Replacements in a nanobody designed against a DUF4031 domain-containing protein

The target was a DUF4031 domain-containing protein.

Target sequence: MTVYVDVLMNHGWKLRGHPTKNCHMFTDGDIEELHEMAEAIGMKRSWFQDKRIKHYDLHARRRQKAVELGAVEVSRREAVKIWQTLK

Starting nanobody, numbered sequentially rather than by an antibody scheme: QVQLVEYGGGSVQAGGYLRLSCVASGSIFDLALMGWYRQAPGKERELVASIFRGGFSNYADSVKGRFTISRDNAKNTVYLQMNSLKPEDTAVYYCAATLRGEDAELYWGQGTQVTVSS

Predicted complex (target, then binder):
């Protein structure tokens, strides 16, 4: 599996006025696998962040579901190492 | 509502093989992910293998190189070819699936017993 989720962190995000944590979901493989995981956990394709590190932002419930479906949990350091290998 | 029915479980000696299949029926218009989970006595249920609609697959480290997952989207069926079976593969194997566009709810089959004797 080449779909990863990193650590939930407070990025200043609020949901209905409440501070909430999110993580990144990303891949070091085929981008279509990332999109298929996103769809399987109930996300919309329009939520995709087509940035230097291509990713989706997940709240805790979606992160848990992604892991249940086979996403690999990584620490912040592991995520940075993976990001450094991406073009 | 989705119903999942597993086939192909049974008993085999170590080094043997089995092929599991699982057929989905009901409100199955857009299955996104199908997969196999297993639960041995006294252990938590764990992912064995999963496969997305587009054919991308995932495997637990303990089964890589021995098990192969595949799916037939037209038949809403997922298969697990299990080669080089070991006693530690003994468990109840559950088929699971998610529907596209749902809140990622997993639907579960009733399970099929796989027993590998040494």
């Amino acid at each position: 599996m080449t779909v990863y989720v990193d650590v939930l962190m407070n990025h200043g995000w609020k949901l209905r006025g409440h501070p909430t944590k999110n993580c990144h979901m990303f891949t070091d493989g085929d981008i279509e696998e990332l999109h298929e995981m996103a769809e399987a956990i109930g996300m919309k394709r329009s939520w995709f962040q087509d940035k230097r590190i291509k990713h989706y932002d997940l709240h805790a419930r979606r992160r848990q579901k992604a892991v249940e479906l086979g996403a690999v949990e990584v620490s912040r350091r592991e995520a940075v190492k993976i990001w450094q290998t991406l073009k | 509502q989705v119903q999942l029915v597993e086939y192909g479980g049974g008993s085999v000696q170590a080094g043997g093989y089995l092929r599991l299949s699982c057929v989905a029926s009901g409100s199955i218009f857009d299955l996104a992910l199908m997969g196999w989970y297993r639960q041995a006595p006294g252990k938590e249920r764990e992912l064995v293998a999963s496969i997305f609609r587009g054919g991308f697959s995932n495997y637990a480290d303990s089964v890589k190189g021995r098990f192969t997952i595949s799916r037939d989207n037209a038949k809403n069926t997922v298969y697990l070819q299990m080669n080089s079976l070991k006693p530690e593969d003994t468990a109840v194997y559950y088929c699971a699936a998610t529907l596209r566009g749902e809140d990622a709810e997993l639907y579960w089959g009733q399970g099929t017993q796989v027993t590998v004797s040494s």

All structures and outcomes described here were computed predictions, and none was tested experimentally.

Trial 1 introduced L31I and L33A into CDR1 of the starting binder. L31 had no persistent target contact, while L33 rested against target L69. According to the model, the pair likely enhanced binding greatly, and the variant became the baseline. I31 remained free and A33 only grazed target A40, but binder S50 gained a hydrogen bond to the target L69 backbone and binder T98 moved from L69 to A40. The smaller side chain at 33 may have let the binder settle differently, although neither replacement was tested alone.

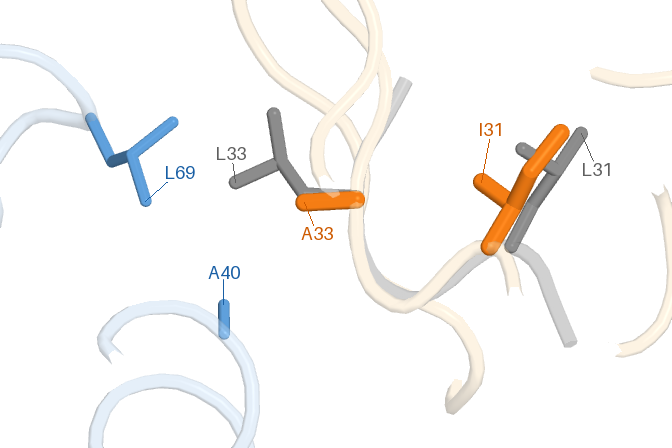
L33A and L31I with target A40 and L69, showing old side chains in gray, new ones in orange and target residues in blue. These views use one predicted model apiece and draw its polar contacts as dashes; the description keeps to bonds found in a majority of the models.

Trial 2 combined F52I in CDR2 with R100K in CDR3. F52 lay against target M1, E36, M37 and A40, and R100 formed a salt bridge with target E39. When the pair entered the baseline, predicted binding declined sharply. The model could not place the binder reliably, leaving no contacts to interpret. A β-branched isoleucine may have fitted poorly where the ring had been, but the lysine could also have contributed.

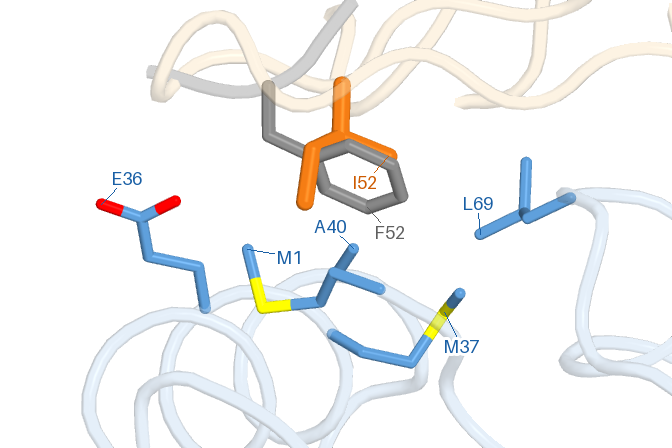
F52I with target M1, E36, M37, A40 and L69.

Trial 3 paired F52L, at the same aromatic contact, with T98E in CDR3. T98 touched target A40 and hydrogen-bonded to its backbone. The computed effect was a large reduction in binding, again without a trustworthy binding geometry. A longer, charged side chain may have been hard to accommodate beside A40, although this trial could not separate the replacements.

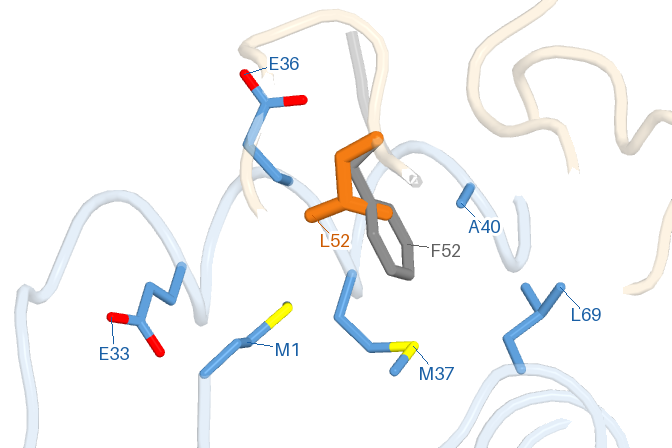
F52L, laid onto the earlier design's pose, with target M1, E33, E36, M37, A40 and L69.

Trial 4 tested N58Y in CDR2, where the asparagine touched target M1 and G70 and hydrogen-bonded to the L69 backbone. With N58Y, the modelled binder appeared to bind more tightly, and the replacement was carried forward. Y58 kept the G70 contact and hydrogen-bonded to target E33, while binder T98 gained contacts with target K65 and L69. Tyrosine probably suited the site by offering both a broad packing surface and a hydroxyl that reached the carboxylate.

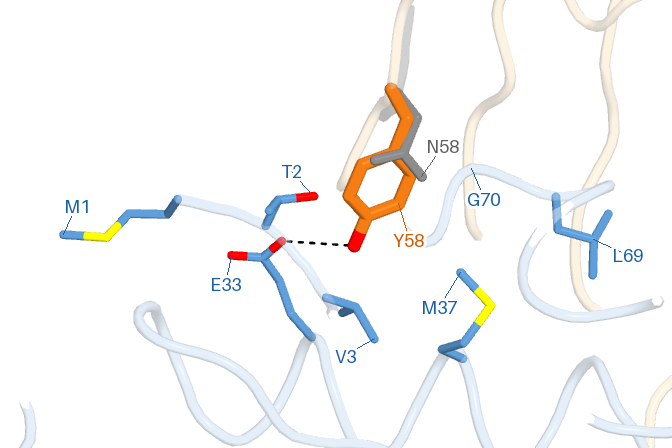
N58Y with target M1, T2, V3, E33, M37, L69 and G70.

Trial 5 made G55R in CDR2, at a glycine that only brushed target E36. The model suggested that this greatly diminished binding. R55 formed a salt bridge with target E33 and a hydrogen bond to the M1 backbone, but the binder shifted, and its Y37, S50 and G54 lost their hydrogen bonds to target E68, L69 and E36, respectively. The new interactions evidently did not compensate for the displacement.

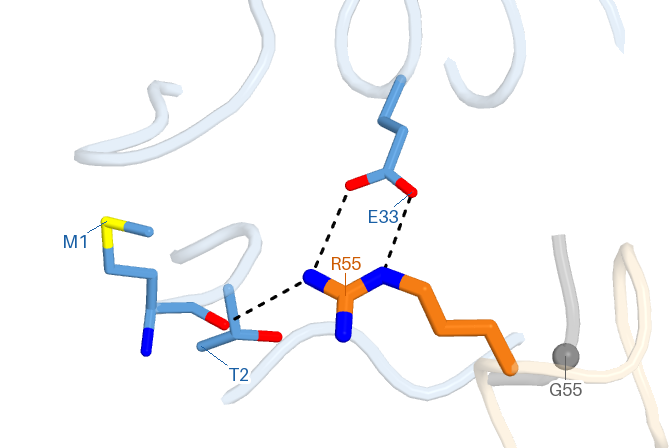
G55R, with the old binder laid onto the new pose, beside target M1, T2 and E33.

Trial 6 combined Y58H with T98I. Y58 engaged target E33 and G70, while T98 touched target A40 and L69 and hydrogen-bonded to K65 and the A40 backbone. On adding both to the baseline, predicted binding fell steeply. H58 retained only the G70 contact, and I98 kept its packing but had no hydroxyl for hydrogen bonding. Binder D103 also lost a salt bridge with target R62. The loss of polar contacts at both positions plausibly explained the decline.

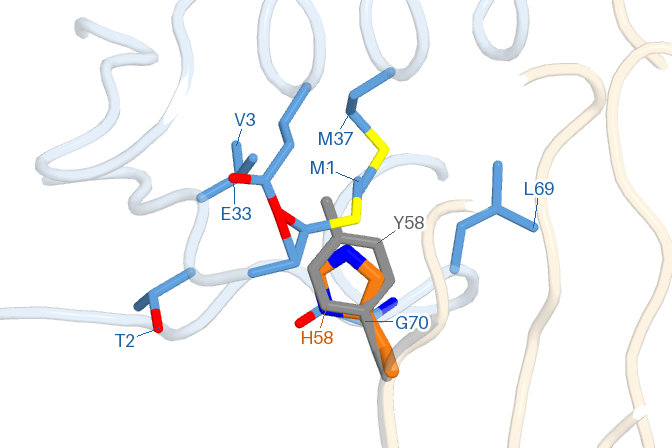
Y58H with target M1, T2, V3, E33, M37, L69 and G70.

Trial 7 applied Y58H alone, again replacing the ring that engaged target E33 and G70. Its predicted effect was to reduce binding, though less severely than in trial 6, implying that T98I had added to that loss. H58 hydrogen-bonded to E33 and touched target V3 and G70, but binder T98 and D103 lost their links to target K65 and R62. The E33 bond alone therefore seemed insufficient, and tyrosine's size may also have mattered.

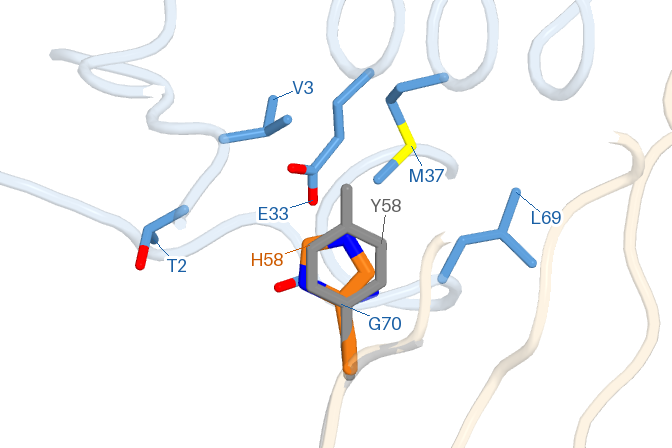
Y58H with target T2, V3, E33, M37, L69 and G70.

Trial 8 tested A104N in CDR3, where the alanine's backbone hydrogen-bonded to target K65. With A104N, the modelled binder appeared to bind about as tightly, and the baseline was kept. N104 made the same bond, as expected for a main-chain interaction that depended little on the side chain.

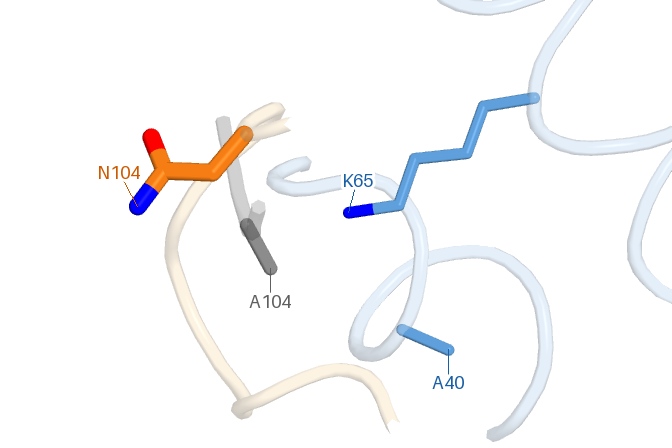
A104N with target A40 and K65.

Trial 9 introduced S50F in CDR2, where the serine hydrogen-bonded to the target L69 backbone. By the model's account, this likely weakened binding considerably. F50 leaned on L69 without that bond, and CDR3 rearranged: binder L99 and G101 bonded to target K65, while T98 left target A40 and D103 lost its salt bridge with target R62. The ring was probably too bulky for a site that suited a small polar group.

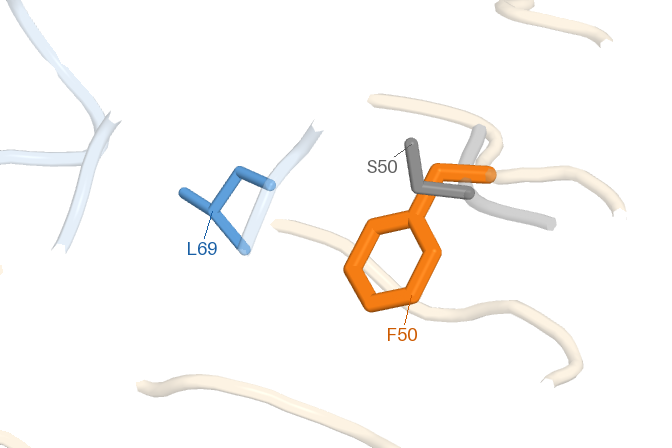
S50F with target L69.

Trial 10 combined F52R with R53S in CDR2. F52 now covered target E36, M37, A40 and L69, whereas R53 only skimmed E36. When these entered the baseline, computed binding declined markedly, and no dependable placement emerged. A charge on the largely nonpolar M37, A40 and L69 patch was a plausible cause, although R53S was not assessed separately.

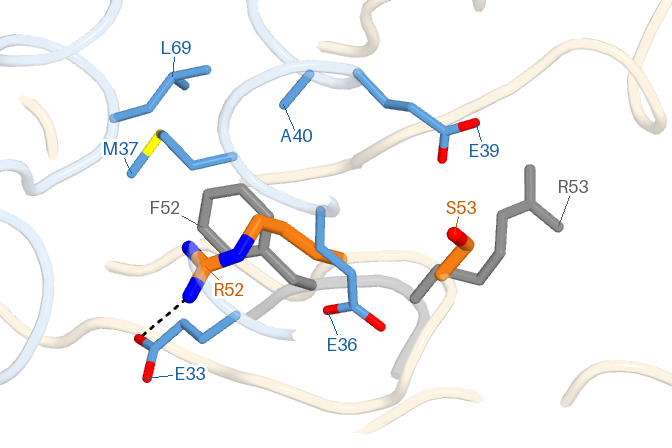
F52R and R53S with target E33, E36, M37, E39, A40 and L69.

Trial 11 paired F56M in CDR2 with D103N in CDR3. F56 spread across target D30, E32, E33 and E36, and D103 formed salt bridges with target R61 and R62. Together they greatly reduced predicted binding. M56 touched only E33, N103 had no lasting contact, and binder Y58 lost its hydrogen bond to target E33. Losing either the broad ring or the charge pairing could have been responsible.

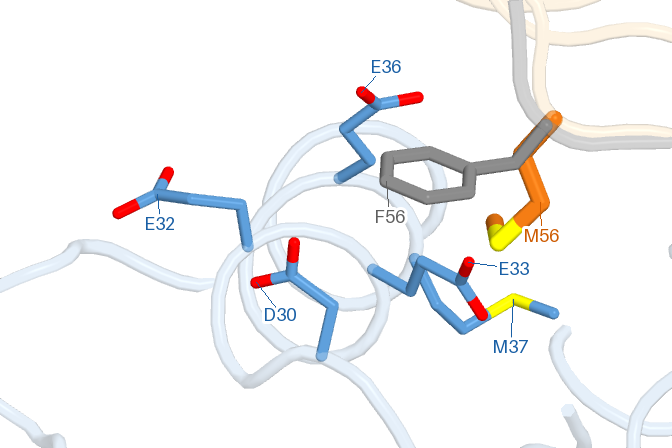
F56M with target D30, E32, E33, E36 and M37.

Trial 12 combined R53K, at the marginal contact with target E36, and F56A, at the ring spanning target D30, E32, E33 and E36. With both, the modelled binder appeared to bind less tightly. K53 made no stable contact, while A56 touched E33 and bonded to E36 through its backbone. Binder G54, Y58 and T98 lost hydrogen bonds. Alanine probably covered too little of the acidic stretch, though its effect was not isolated.

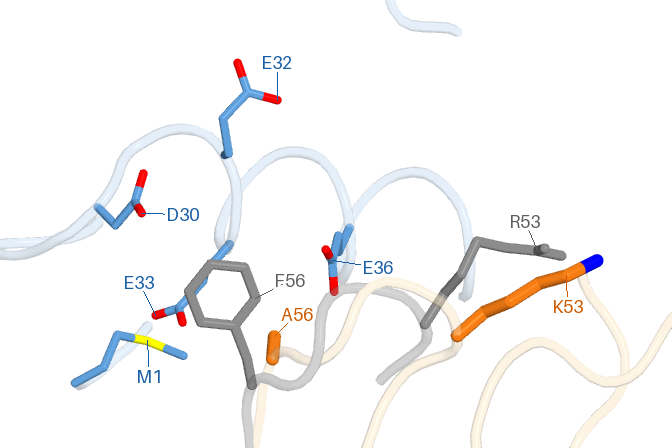
F56A and R53K with target M1, D30, E32, E33 and E36.

Trial 13 replaced the same ring through F56P and added A104N at the backbone contact with target K65. The model indicated that the pair likely diminished binding. P56 touched target M1, E33 and E36 but not D30 or E32, and binder Y58 again lost its bond to E33. N104 kept the K65 bond and had been neutral alone, so the proline was the likelier cause.

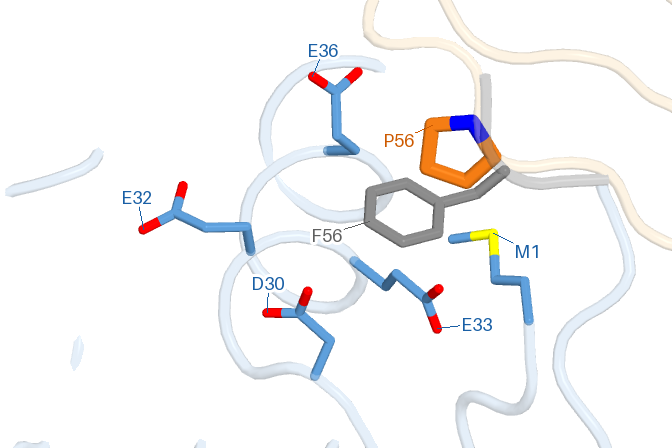
F56P with target M1, D30, E32, E33 and E36.

Trial 14 made G54R and Y58G in CDR2. The G54 backbone hydrogen-bonded to target E36, and Y58 engaged target E33 and G70. With these in the baseline, predicted binding dropped substantially. R54 kept the backbone bond and added a salt bridge with target E32, but G58 had no sustained contact. The new charge pair apparently did not offset removing the tyrosine, and replacing the loop glycine may have carried its own cost.

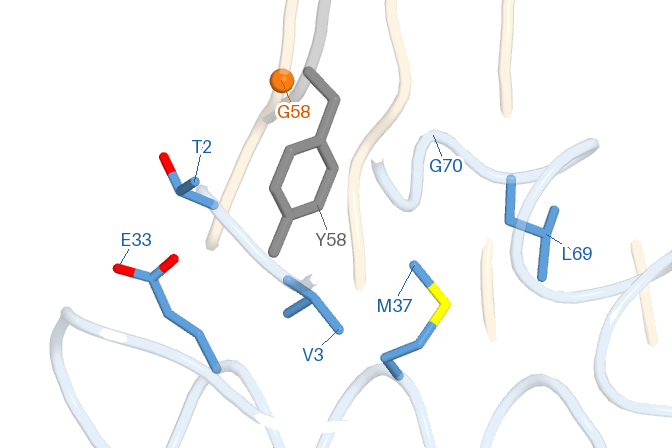
Y58G with target T2, V3, E33, M37, L69 and G70.

Trial 15 combined Y58G with D103N, replacing the residues that engaged target E33 and G70 and target R61 and R62, respectively. The computed effect was to reduce binding. G58 only grazed target M1, and N103 lay loosely against target R61 and K65 without salt bridges. Both losses probably contributed, but the contacts did not explain why the decline was milder than in trials 11 and 14.

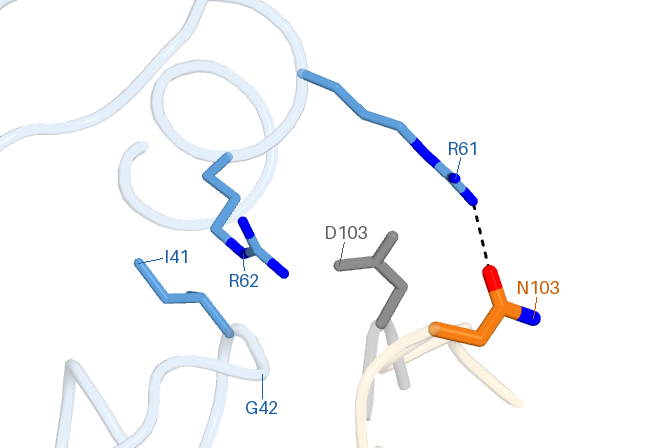
D103N with target I41, G42, R61 and R62.

Trial 16 paired F52L with R100K. F52 covered target E36, M37, A40 and L69, and R100 rested against target E39. With the pair, the modelled binder appeared to bind more tightly, and the variant became the baseline. L52 touched E36 and M37, and K100 stayed on E39. Binder R53 gained a salt bridge with target E39, A32 also reached E39, and S50 closed against target L69, although T98 and D103 lost some contacts. The smaller leucine may have allowed this adjustment, but neither replacement was isolated. In hindsight, F52I and T98E were the likelier causes of the losses in trials 2 and 3, with the caveat that those trials preceded N58Y.

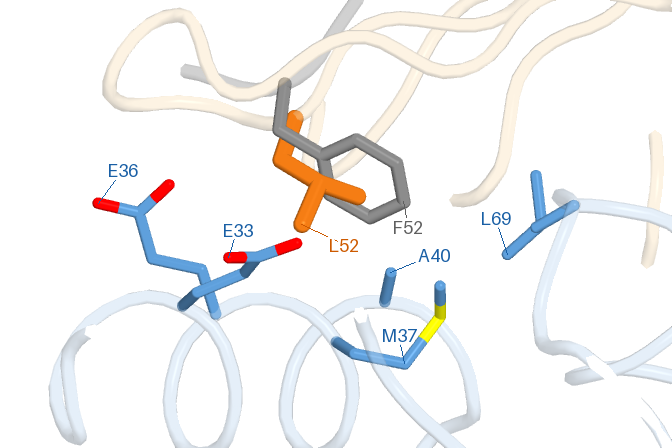
F52L with target E33, E36, M37, A40 and L69.

The best design overall carried L31I, L33A, F52L, N58Y and R100K. It had a confidently modelled interface and was predicted to bind far better than the starting nanobody.

Final sequence: QVQLVEYGGGSVQAGGYLRLSCVASGSIFDIAAMGWYRQAPGKERELVASILRGGFSYYADSVKGRFTISRDNAKNTVYLQMNSLKPEDTAVYYCAATLKGEDAELYWGQGTQVTVSS

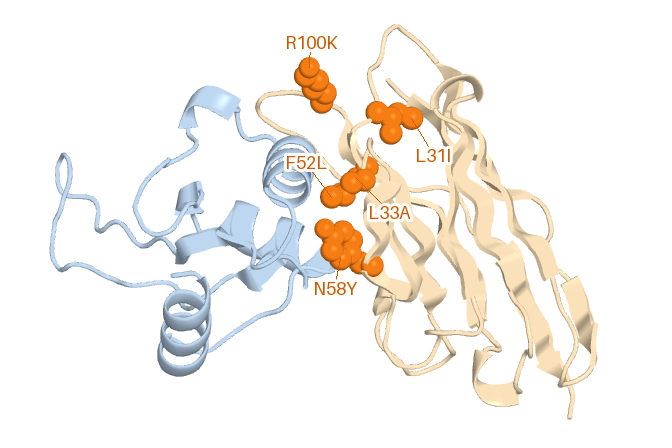
The final complex, with the target in pale blue, the binder in pale orange and side chains that differ from the start as orange spheres.

Overall, the predictions favored a binder whose CDR2 lay along the target's acidic helix. They favored phenylalanine at binder position 56, across target D30, E32, E33 and E36, and tyrosine at 58, reaching target E33 and G70. Position 52 suited leucine or phenylalanine against target M37, with leucine supported only alongside K100. Near target A40 and L69, the preferred binder residues were small: alanine at 33, introduced together with I31, and hydrogen-bonding serine at 50 and threonine at 98. Complementary charges completed the final interface, with binder R53 and K100 beside target E39, and binder E102, D103 and E105 facing target K44, R61 and K65. Position 104 accepted alanine or asparagine.

The predictions disfavored bulk at binder position 50, arginine at 55 and smaller residues at 58. They also disfavored, on evidence from paired replacements only, isoleucine or arginine at 52, arginine at 54, removal of the ring at 56, loss of the hydroxyl at 98 and neutralization of D103. An added salt bridge was not enough when it came at the expense of established packing and hydrogen bonds.